User: This site on a bacterial antitoxin is mostly helical, with lysines and glutamates set among tyrosines, a leucine and a short loop. How can a nanobody cover the greasy parts while satisfying the polar groups beside them?

The target sequence is: MTLDKYEEELLQSVENDEWKSKNNREKRLKELQSYIKNQKKKAISIRVNENDIYELKKKALENSIPYQTIIQILIHQFASNKIKLDV

The starting nanobody is: EVQLVESGGGLVQPGRSLTLSCAASGFISSYEIYGWYRQAPGKQRELVAAIFDRYTWYADSVKGRFTISRDNAKNSIYLQMNSLRPEDTALYYCARIDDLGDDPANNVWGQGTQVTVSS

A model of the two together, with the target as the first chain:
């Protein structure tokens, strides 16, 4: 068996995992949305840059989710140390 | 406070087209989401199309057949409905949408226009 054939099979495996990873991300987004929806909440009031709200509403349409849910997901991920400030 | 008034509904045969119009009493902002909901008898109101500035979204059941658009000079939102099916029969509402999937009490609603697709 040649090295090229083995490498080709490996590349196809990575491409399939990438496709499955995209589907898994979509499922995880819906699961995270449901988890966030079912949590106890307190209202806060903040003022946010209008251009940031514009971009969030655009992303909301692209992903078929409420833009306030995107905000809640981001807050949760930062509070849970799943994303970090890059300082 | 903006008011929304729909027009253009009616009775049409399957496969035909209709254009719904939604006239706003004031300026329609590119920073607000507008859309069309529909409610068939005995069913929940559902979002079928939304527009935010130049960006659009469509429910799977209407994608490829319906087109939402806006005309800022006329303060109007439109829904072009092509290839109509009996399943599209519903009362159609224009709305300024507070947030997708949110409590409809926060939206600004029109009074609705009836679309009936029947032989």
């Amino acid at each position: 068996m040649t090295l090229d054939k083995y490498e080709e099979e490996l590349l196809q495996s990575v491409e399939n995992d990438e496709w499955k990873s995209k589907n898994n991300r979509e499922k995880r987004l819906k699961e995270l949305q449901s988890y966030i929806k079912n949590q106890k909440k307190k209202a806060i009031s903040i003022r946010v840059n209008e251009n940031d709200i514009y971009e969030l509403k655009k992303k909301a349409l692209e992903n078929s989710i409420p833009y306030q849910t995107i905000i809640q997901i981001l807050i949760h991920q930062f509070a849970s140390n799943k994303i970090k400030l890059d300082v | 406070e903006v008011q929304l008034v729909e027009s253009g509904g009616g009775l049409v045969q399957p496969g035909r087209s209709l254009t719904l119009s939604c006239a706003a009493s004031g300026f329609i902002s590119s920073y607000e989401i507008y859309g069309w909901y529909r409610q068939a008898p005995g069913k929940q109101r559902e979002l079928v199309a939304a527009i935010f500035d130049r960006y659009t979204w469509y429910a799977d059941s209407v994608k490829g057949r319906f087109t939402i658009s806006r005309d800022n000079a006329k303060n109007s939102i439109y829904l072009q409905m092509n290839s109509l099916r009996p399943e599209d029969t519903a009362l159609y509402y224009c709305a300024r949408i507070d947030d997708l999937g949110d409590d409809p009490a926060n939206n600004v609603w029109g009074q609705g226009t009836q679309v009936t697709v029947s032989s």

Advisor: All structures and binding effects here are computed, not measured. Numbering runs sequentially along each chain, not by an antibody scheme.

In the starting model, the binder's CDR1 loop meets target E50, Y54 and K57. CDR2 lies along target Y54, K57, K58 and L61 and reaches S64. CDR3 covers target A60, L61 and the stretch from P66 to Q68. Each variant is built on the running best and compared with it, and substitutions always refer to the binder.

User: If W57N is made, does binding to the target suffer?

Advisor: Yes, binding is predicted to suffer. Binder W57, in CDR2, rests against target L61 and hydrogen-bonds to target S64. With asparagine, the model finds no reliable placement for the binder. Losing the broad indole surface may be the cause in this background, but there are no new contacts to check that against. W57 stays.

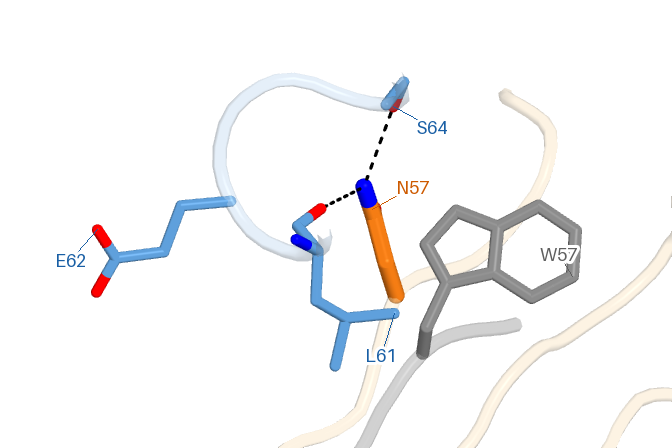
W57N is shown beside target L61, E62 and S64, with the old side chain gray, the new one orange and target residues blue. Dashes in these pictures mark polar contacts in a single prediction; the text goes by what most predictions agree on, which may be fewer bonds.

User: Could F52M give the binder a tighter hold on the target?

Advisor: No, the predicted hold stays similar. Binder F52, in CDR2, touches target Y54, K57, K58 and L61. Methionine keeps the first three, while binder D99 loses its packing against target Q68. A flexible hydrophobic chain apparently does much of the ring's job, but without a gain, F52 remains.

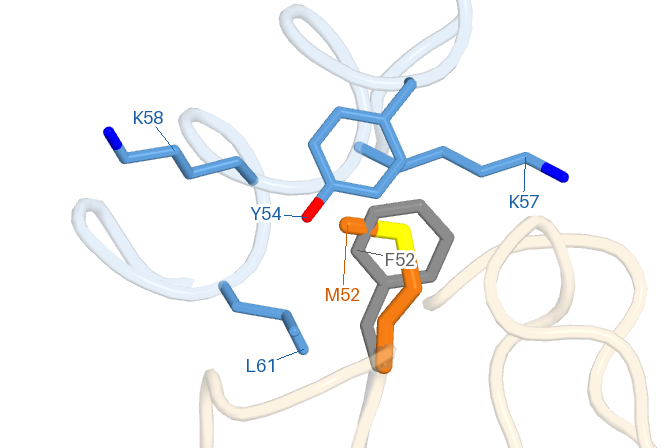
F52M is shown with target Y54, K57, K58 and L61.

User: Should R54H go into the affinity-maturation round?

Advisor: It is optional; modelled binding seems unaffected. Arginine and histidine at this CDR2 position both only graze target Y54, which probably explains why size and charge matter little. The running best keeps R54.

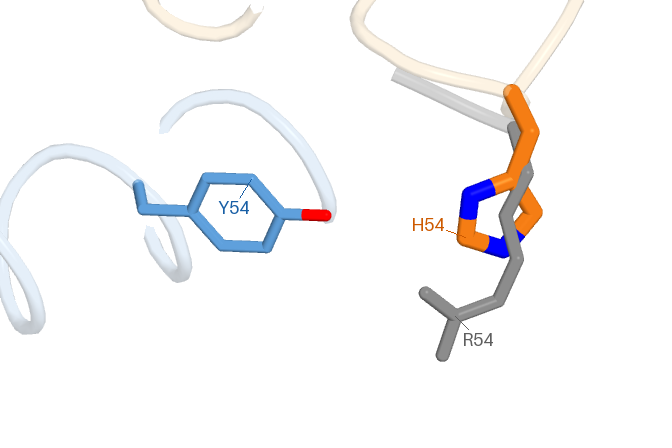
R54H is shown next to target Y54.

User: Would binding suffer with D99N?

Advisor: Yes, it is expected to weaken. Binder D99, in CDR3, sits against target P66, Y67 and Q68 and hydrogen-bonds to the backbone of the last two. The asparagine variant has no dependable pose. Because the shapes are so alike, the likely difference is the charged carboxylate, a better acceptor for backbone NH groups than a neutral amide. D99 is retained.

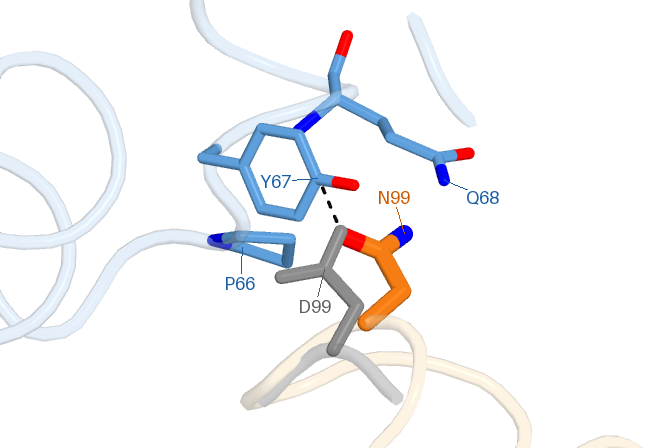
D99N is shown with target P66, Y67 and Q68.

User: Could I28L tighten the hold?

Advisor: Yes, a tighter hold is predicted, and this variant becomes the running best. Neither isoleucine nor leucine at this CDR1 position touches the target consistently, so the contacts do not explain the gain. An effect on loop shape is possible, but only a guess.

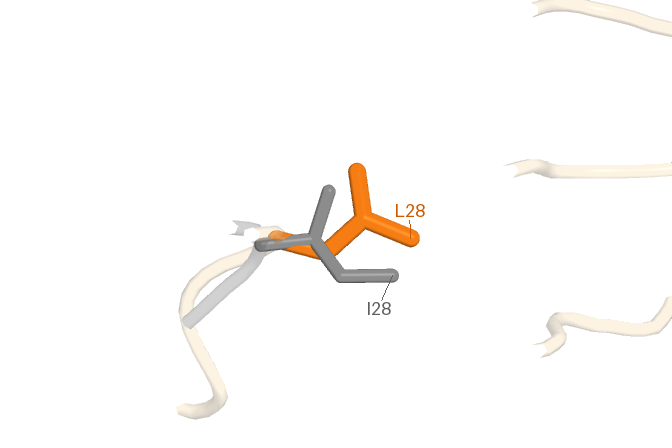
I28L is shown with no target residue close enough to draw.

User: Does Y55T belong in the maturation round?

Advisor: No; it seems to undermine predicted binding. In the running best, binder Y55 of CDR2 lies against target Y54 and K58. Threonine touches target L61 instead, and binder F52 loses that leucine. A short side chain probably cannot replace a ring spread over a tyrosine and a lysine's carbon chain.

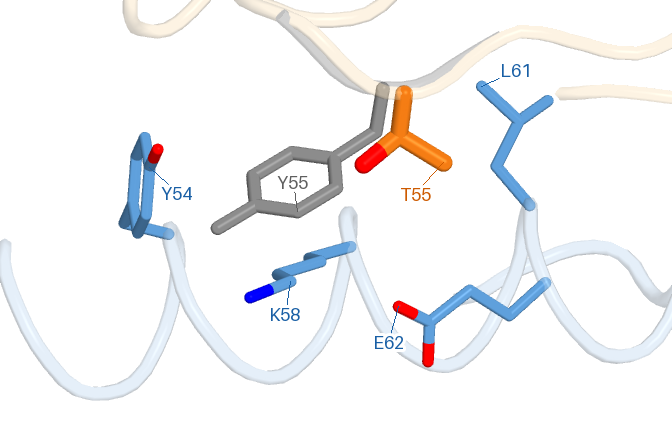
Y55T is shown among target Y54, K58, L61 and E62.

User: If Y31H and L100F are made together, does binding suffer?

Advisor: No, it holds steady in the predictions. In CDR1, histidine keeps binder Y31's packing on target Y54 and its backbone hydrogen bond to target K57, but loses target E50. In CDR3, binder L100 touches only target L61, whereas phenylalanine adds target A60 and S64. The effects may cancel or may both be small. Neither substitution is carried forward.

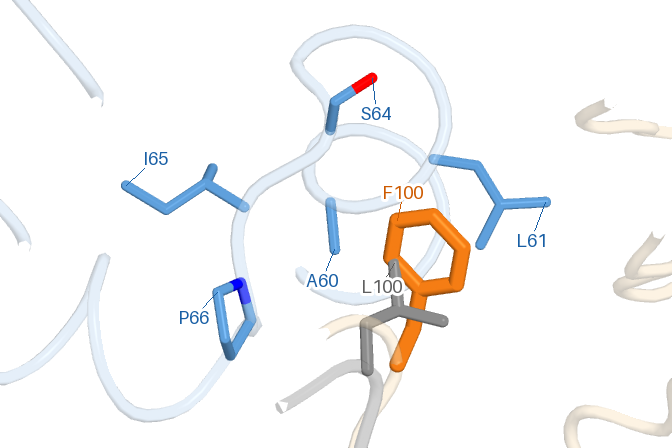
L100F is shown with target A60, L61, S64, I65 and P66.

User: Could W57V with L100F give a tighter hold?

Advisor: No, the computed hold is looser, so both are dropped. Valine keeps the tryptophan's contact with target L61 but loses the packing and hydrogen bond at target S64. Binder F100 adds S64 to its contact with L61. Elsewhere, binder I33 shifts from target K57 to L61, and binder D102 picks up target P66. Since L100F is tolerated in the previous pair, suspicion falls on valine, whose side chain cannot hydrogen-bond, though this variant does not isolate it.

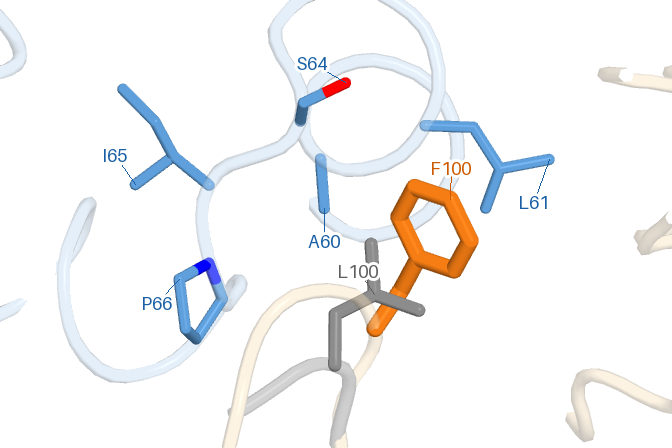
L100F, from the pair with W57V, is shown near target A60, L61, S64, I65 and P66.

User: Should I33Q go into the round?

Advisor: No; the model suggests it weakens binding. Binder I33, in CDR1, leans on target K57. Glutamine does too, but binder F52 loses target L61. The amide gains no hydrogen bond, so it may be giving up water without compensation.

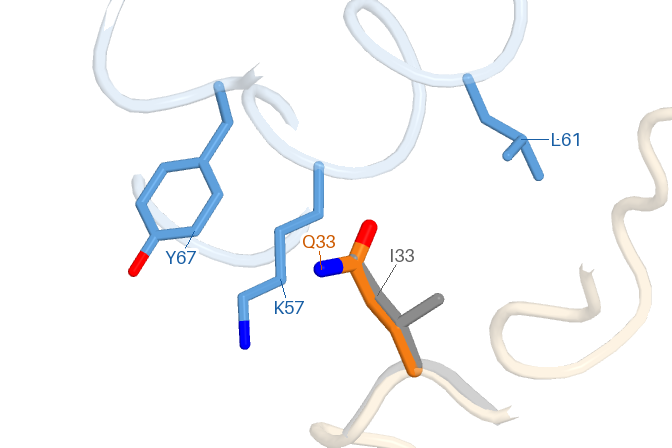
I33Q is shown with target K57, L61 and Y67.

User: If Y31I and I33L are combined, does binding suffer?

Advisor: Yes, predicted binding suffers, and neither is kept. Binder I31 preserves the backbone hydrogen bond to target K57 but loses the tyrosine's packing on target E50 and Y54. Binder L33 touches target L61 in place of K57. Binder F52 also loses target L61, and binder Y55 loses target Y54. Thinner coverage of the helix is a plausible cause, but the blame cannot be divided.

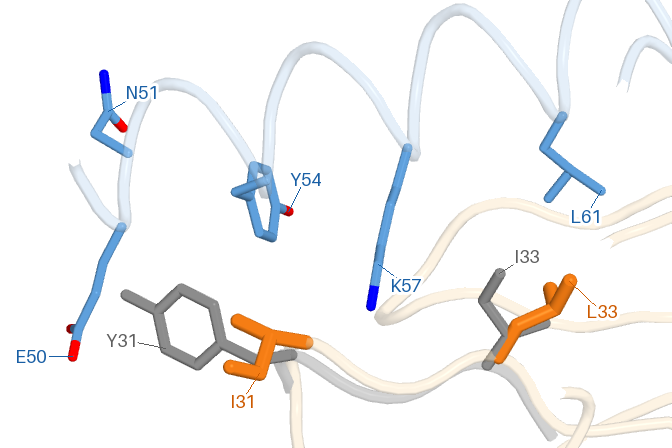
Y31I and I33L are shown along target E50, N51, Y54, K57 and L61.

User: Could I33Y give the binder a firmer grip?

Advisor: Yes, the modelled grip is firmer, and I33Y joins I28L in the running best. Where isoleucine touches only target K57, tyrosine reaches target K57, L61 and Y67 and hydrogen-bonds to the K57 backbone. Binder E32 gains a salt bridge to that lysine, although binder F52 loses target L61 and binder Y55 loses target Y54. Unlike glutamine, tyrosine seems to offer both a broad surface and a polar tip that finds a partner.

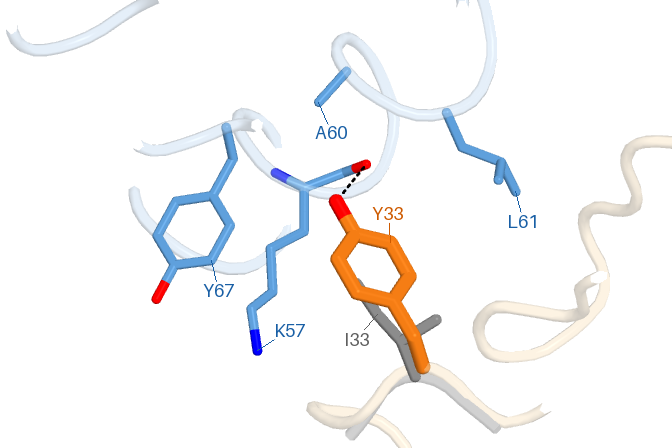
I33Y is shown with target K57, A60, L61 and Y67.

User: Should Y33P and L100V enter the round together?

Advisor: No; they are predicted to undermine binding severely. Binder Y33 supplies the contacts just described and binder L100 touches target L61, but the variant cannot be placed with confidence. Proline removes the aromatic ring and hydroxyl and constrains the backbone, while valine shortens the reach of position 100. Either or both could be responsible.

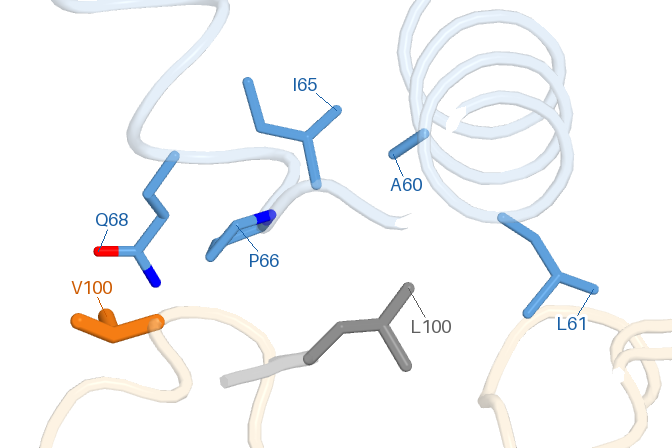
L100V is shown near target A60, L61, I65, P66 and Q68, with the variant laid onto the earlier design's pose.

User: Would binding suffer with F52D and D53W?

Advisor: Yes, it is expected to suffer greatly, so the running best stands. Binder F52 covers target Y54, K57 and K58, and its CDR2 neighbour D53 both touches and hydrogen-bonds to target Y54. No trustworthy pose emerges for the variant. It puts a charge where a hydrophobic ring fits and a bulky ring where a small polar group fits, and either mismatch might be damaging.

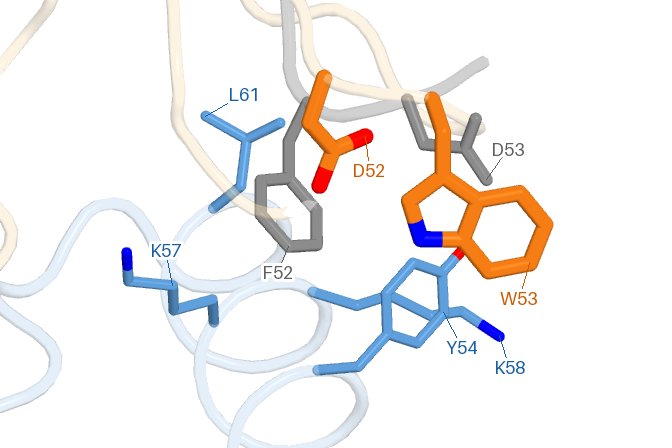
F52D and D53W are shown by target Y54, K57, K58 and L61, with the variant laid onto the earlier design's pose.

User: Could W57N with P104L tighten the hold?

Advisor: Yes, the predicted hold is tighter, and both enter the running best. Binder N57 keeps the tryptophan's packing on target L61 and hydrogen bond to target S64, and adds a hydrogen bond to the L61 backbone. Binder Y33 loses its contact with that leucine. Position 104, in CDR3, has no lasting target contact as proline or leucine.

W57N alone is unfavourable in the starting design, so context matters. I28L, I33Y or P104L may help the asparagine settle, or P104L may bring the gain indirectly. Neither new substitution can take sole credit.

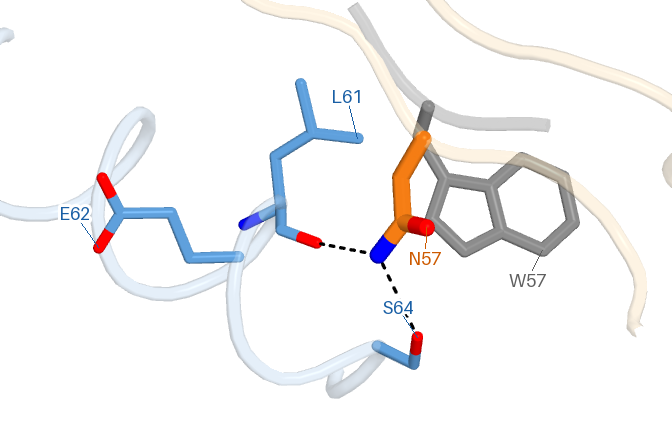
W57N, from the pair with P104L, is shown beside target L61, E62 and S64.

User: Should D99W go into the maturation round?

Advisor: No; computed binding falls sharply. Tryptophan still lies against target P66, Y67 and Q68, but both of the aspartate's hydrogen bonds to the target backbone disappear. Together with D99N, this suggests that the position needs a strong acceptor and that packing cannot replace it.

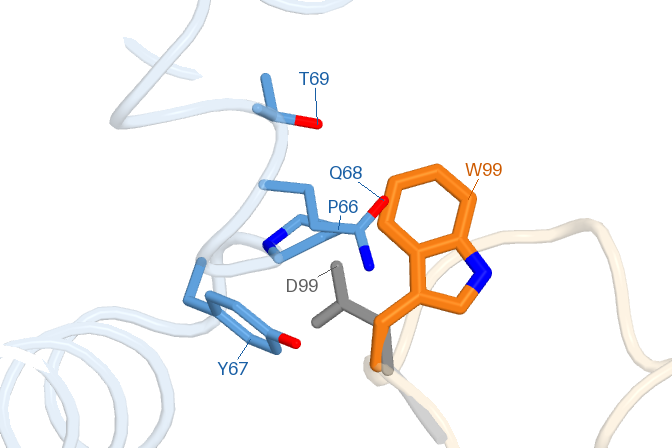
D99W is shown with target P66, Y67, Q68 and T69.

User: If Y33I is made now, does binding suffer?

Advisor: Yes, it is predicted to weaken, so Y33 stays. Isoleucine touches target K57 and L61, and binder F52 regains L61, but the hydrogen bond to the K57 backbone and the contact with target Y67 are lost. Those two interactions appear to be worth more than the recovered leucine contacts.

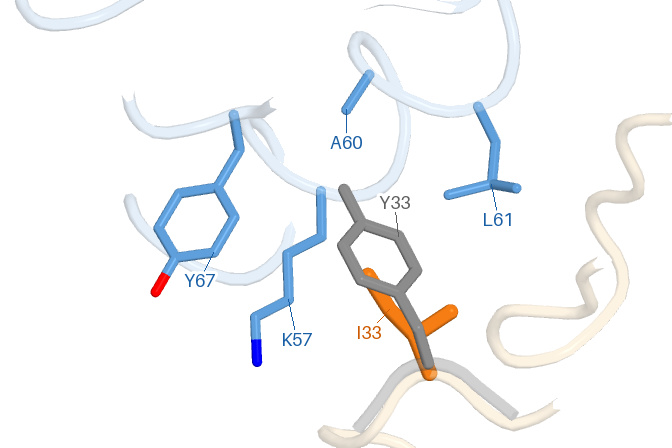
Y33I is shown with target K57, A60, L61 and Y67.

User: Which design is best overall, and what does this target want from a binder?

Advisor: The best carries I28L, I33Y, W57N and P104L. Its predicted binding is far better than the starting design's, with moderate confidence in the modelled interface.

Its sequence is: EVQLVESGGGLVQPGRSLTLSCAASGFLSSYEYYGWYRQAPGKQRELVAAIFDRYTNYADSVKGRFTISRDNAKNSIYLQMNSLRPEDTALYYCARIDDLGDDLANNVWGQGTQVTVSS

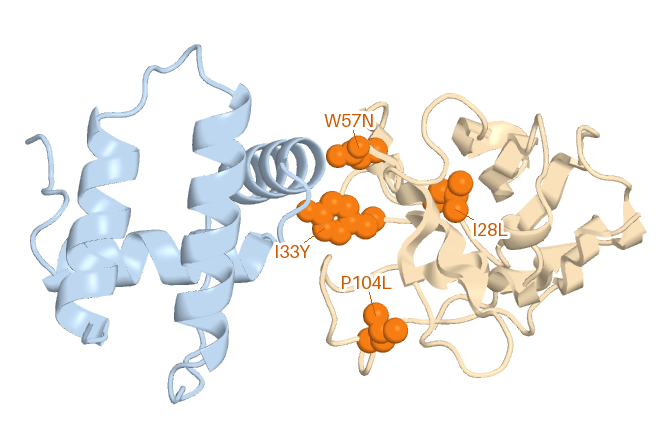
The whole final complex is shown with the target pale blue, the binder pale orange and the side chains that differ from the start as orange spheres.

The predictions favor side chains that hydrogen-bond to the target's backbone: aspartate at binder position 99 for target Y67 and Q68, and tyrosine at 33 for target K57. At binder 57, they favor a hydrogen bond to target S64, from tryptophan or, in the final background, asparagine.

Along the helix, they favor broad packing from binder Y31, F52 and Y55, with methionine tolerated at 52 and histidine at 31 alongside L100F. Binder D53 hydrogen-bonds to target Y54, binder L100 covers target L61 and I65, and binder D102 forms a salt bridge with target K37, though none of these three is tested alone. Leucine at binder 28 is favored despite having no steady contact.

The predictions argue against asparagine or tryptophan at binder 99, threonine at 55, and glutamine or isoleucine in place of tyrosine at 33. They also disfavor the pairs W57V with L100F and Y31I with I33L, and especially Y33P with L100V and F52D with D53W.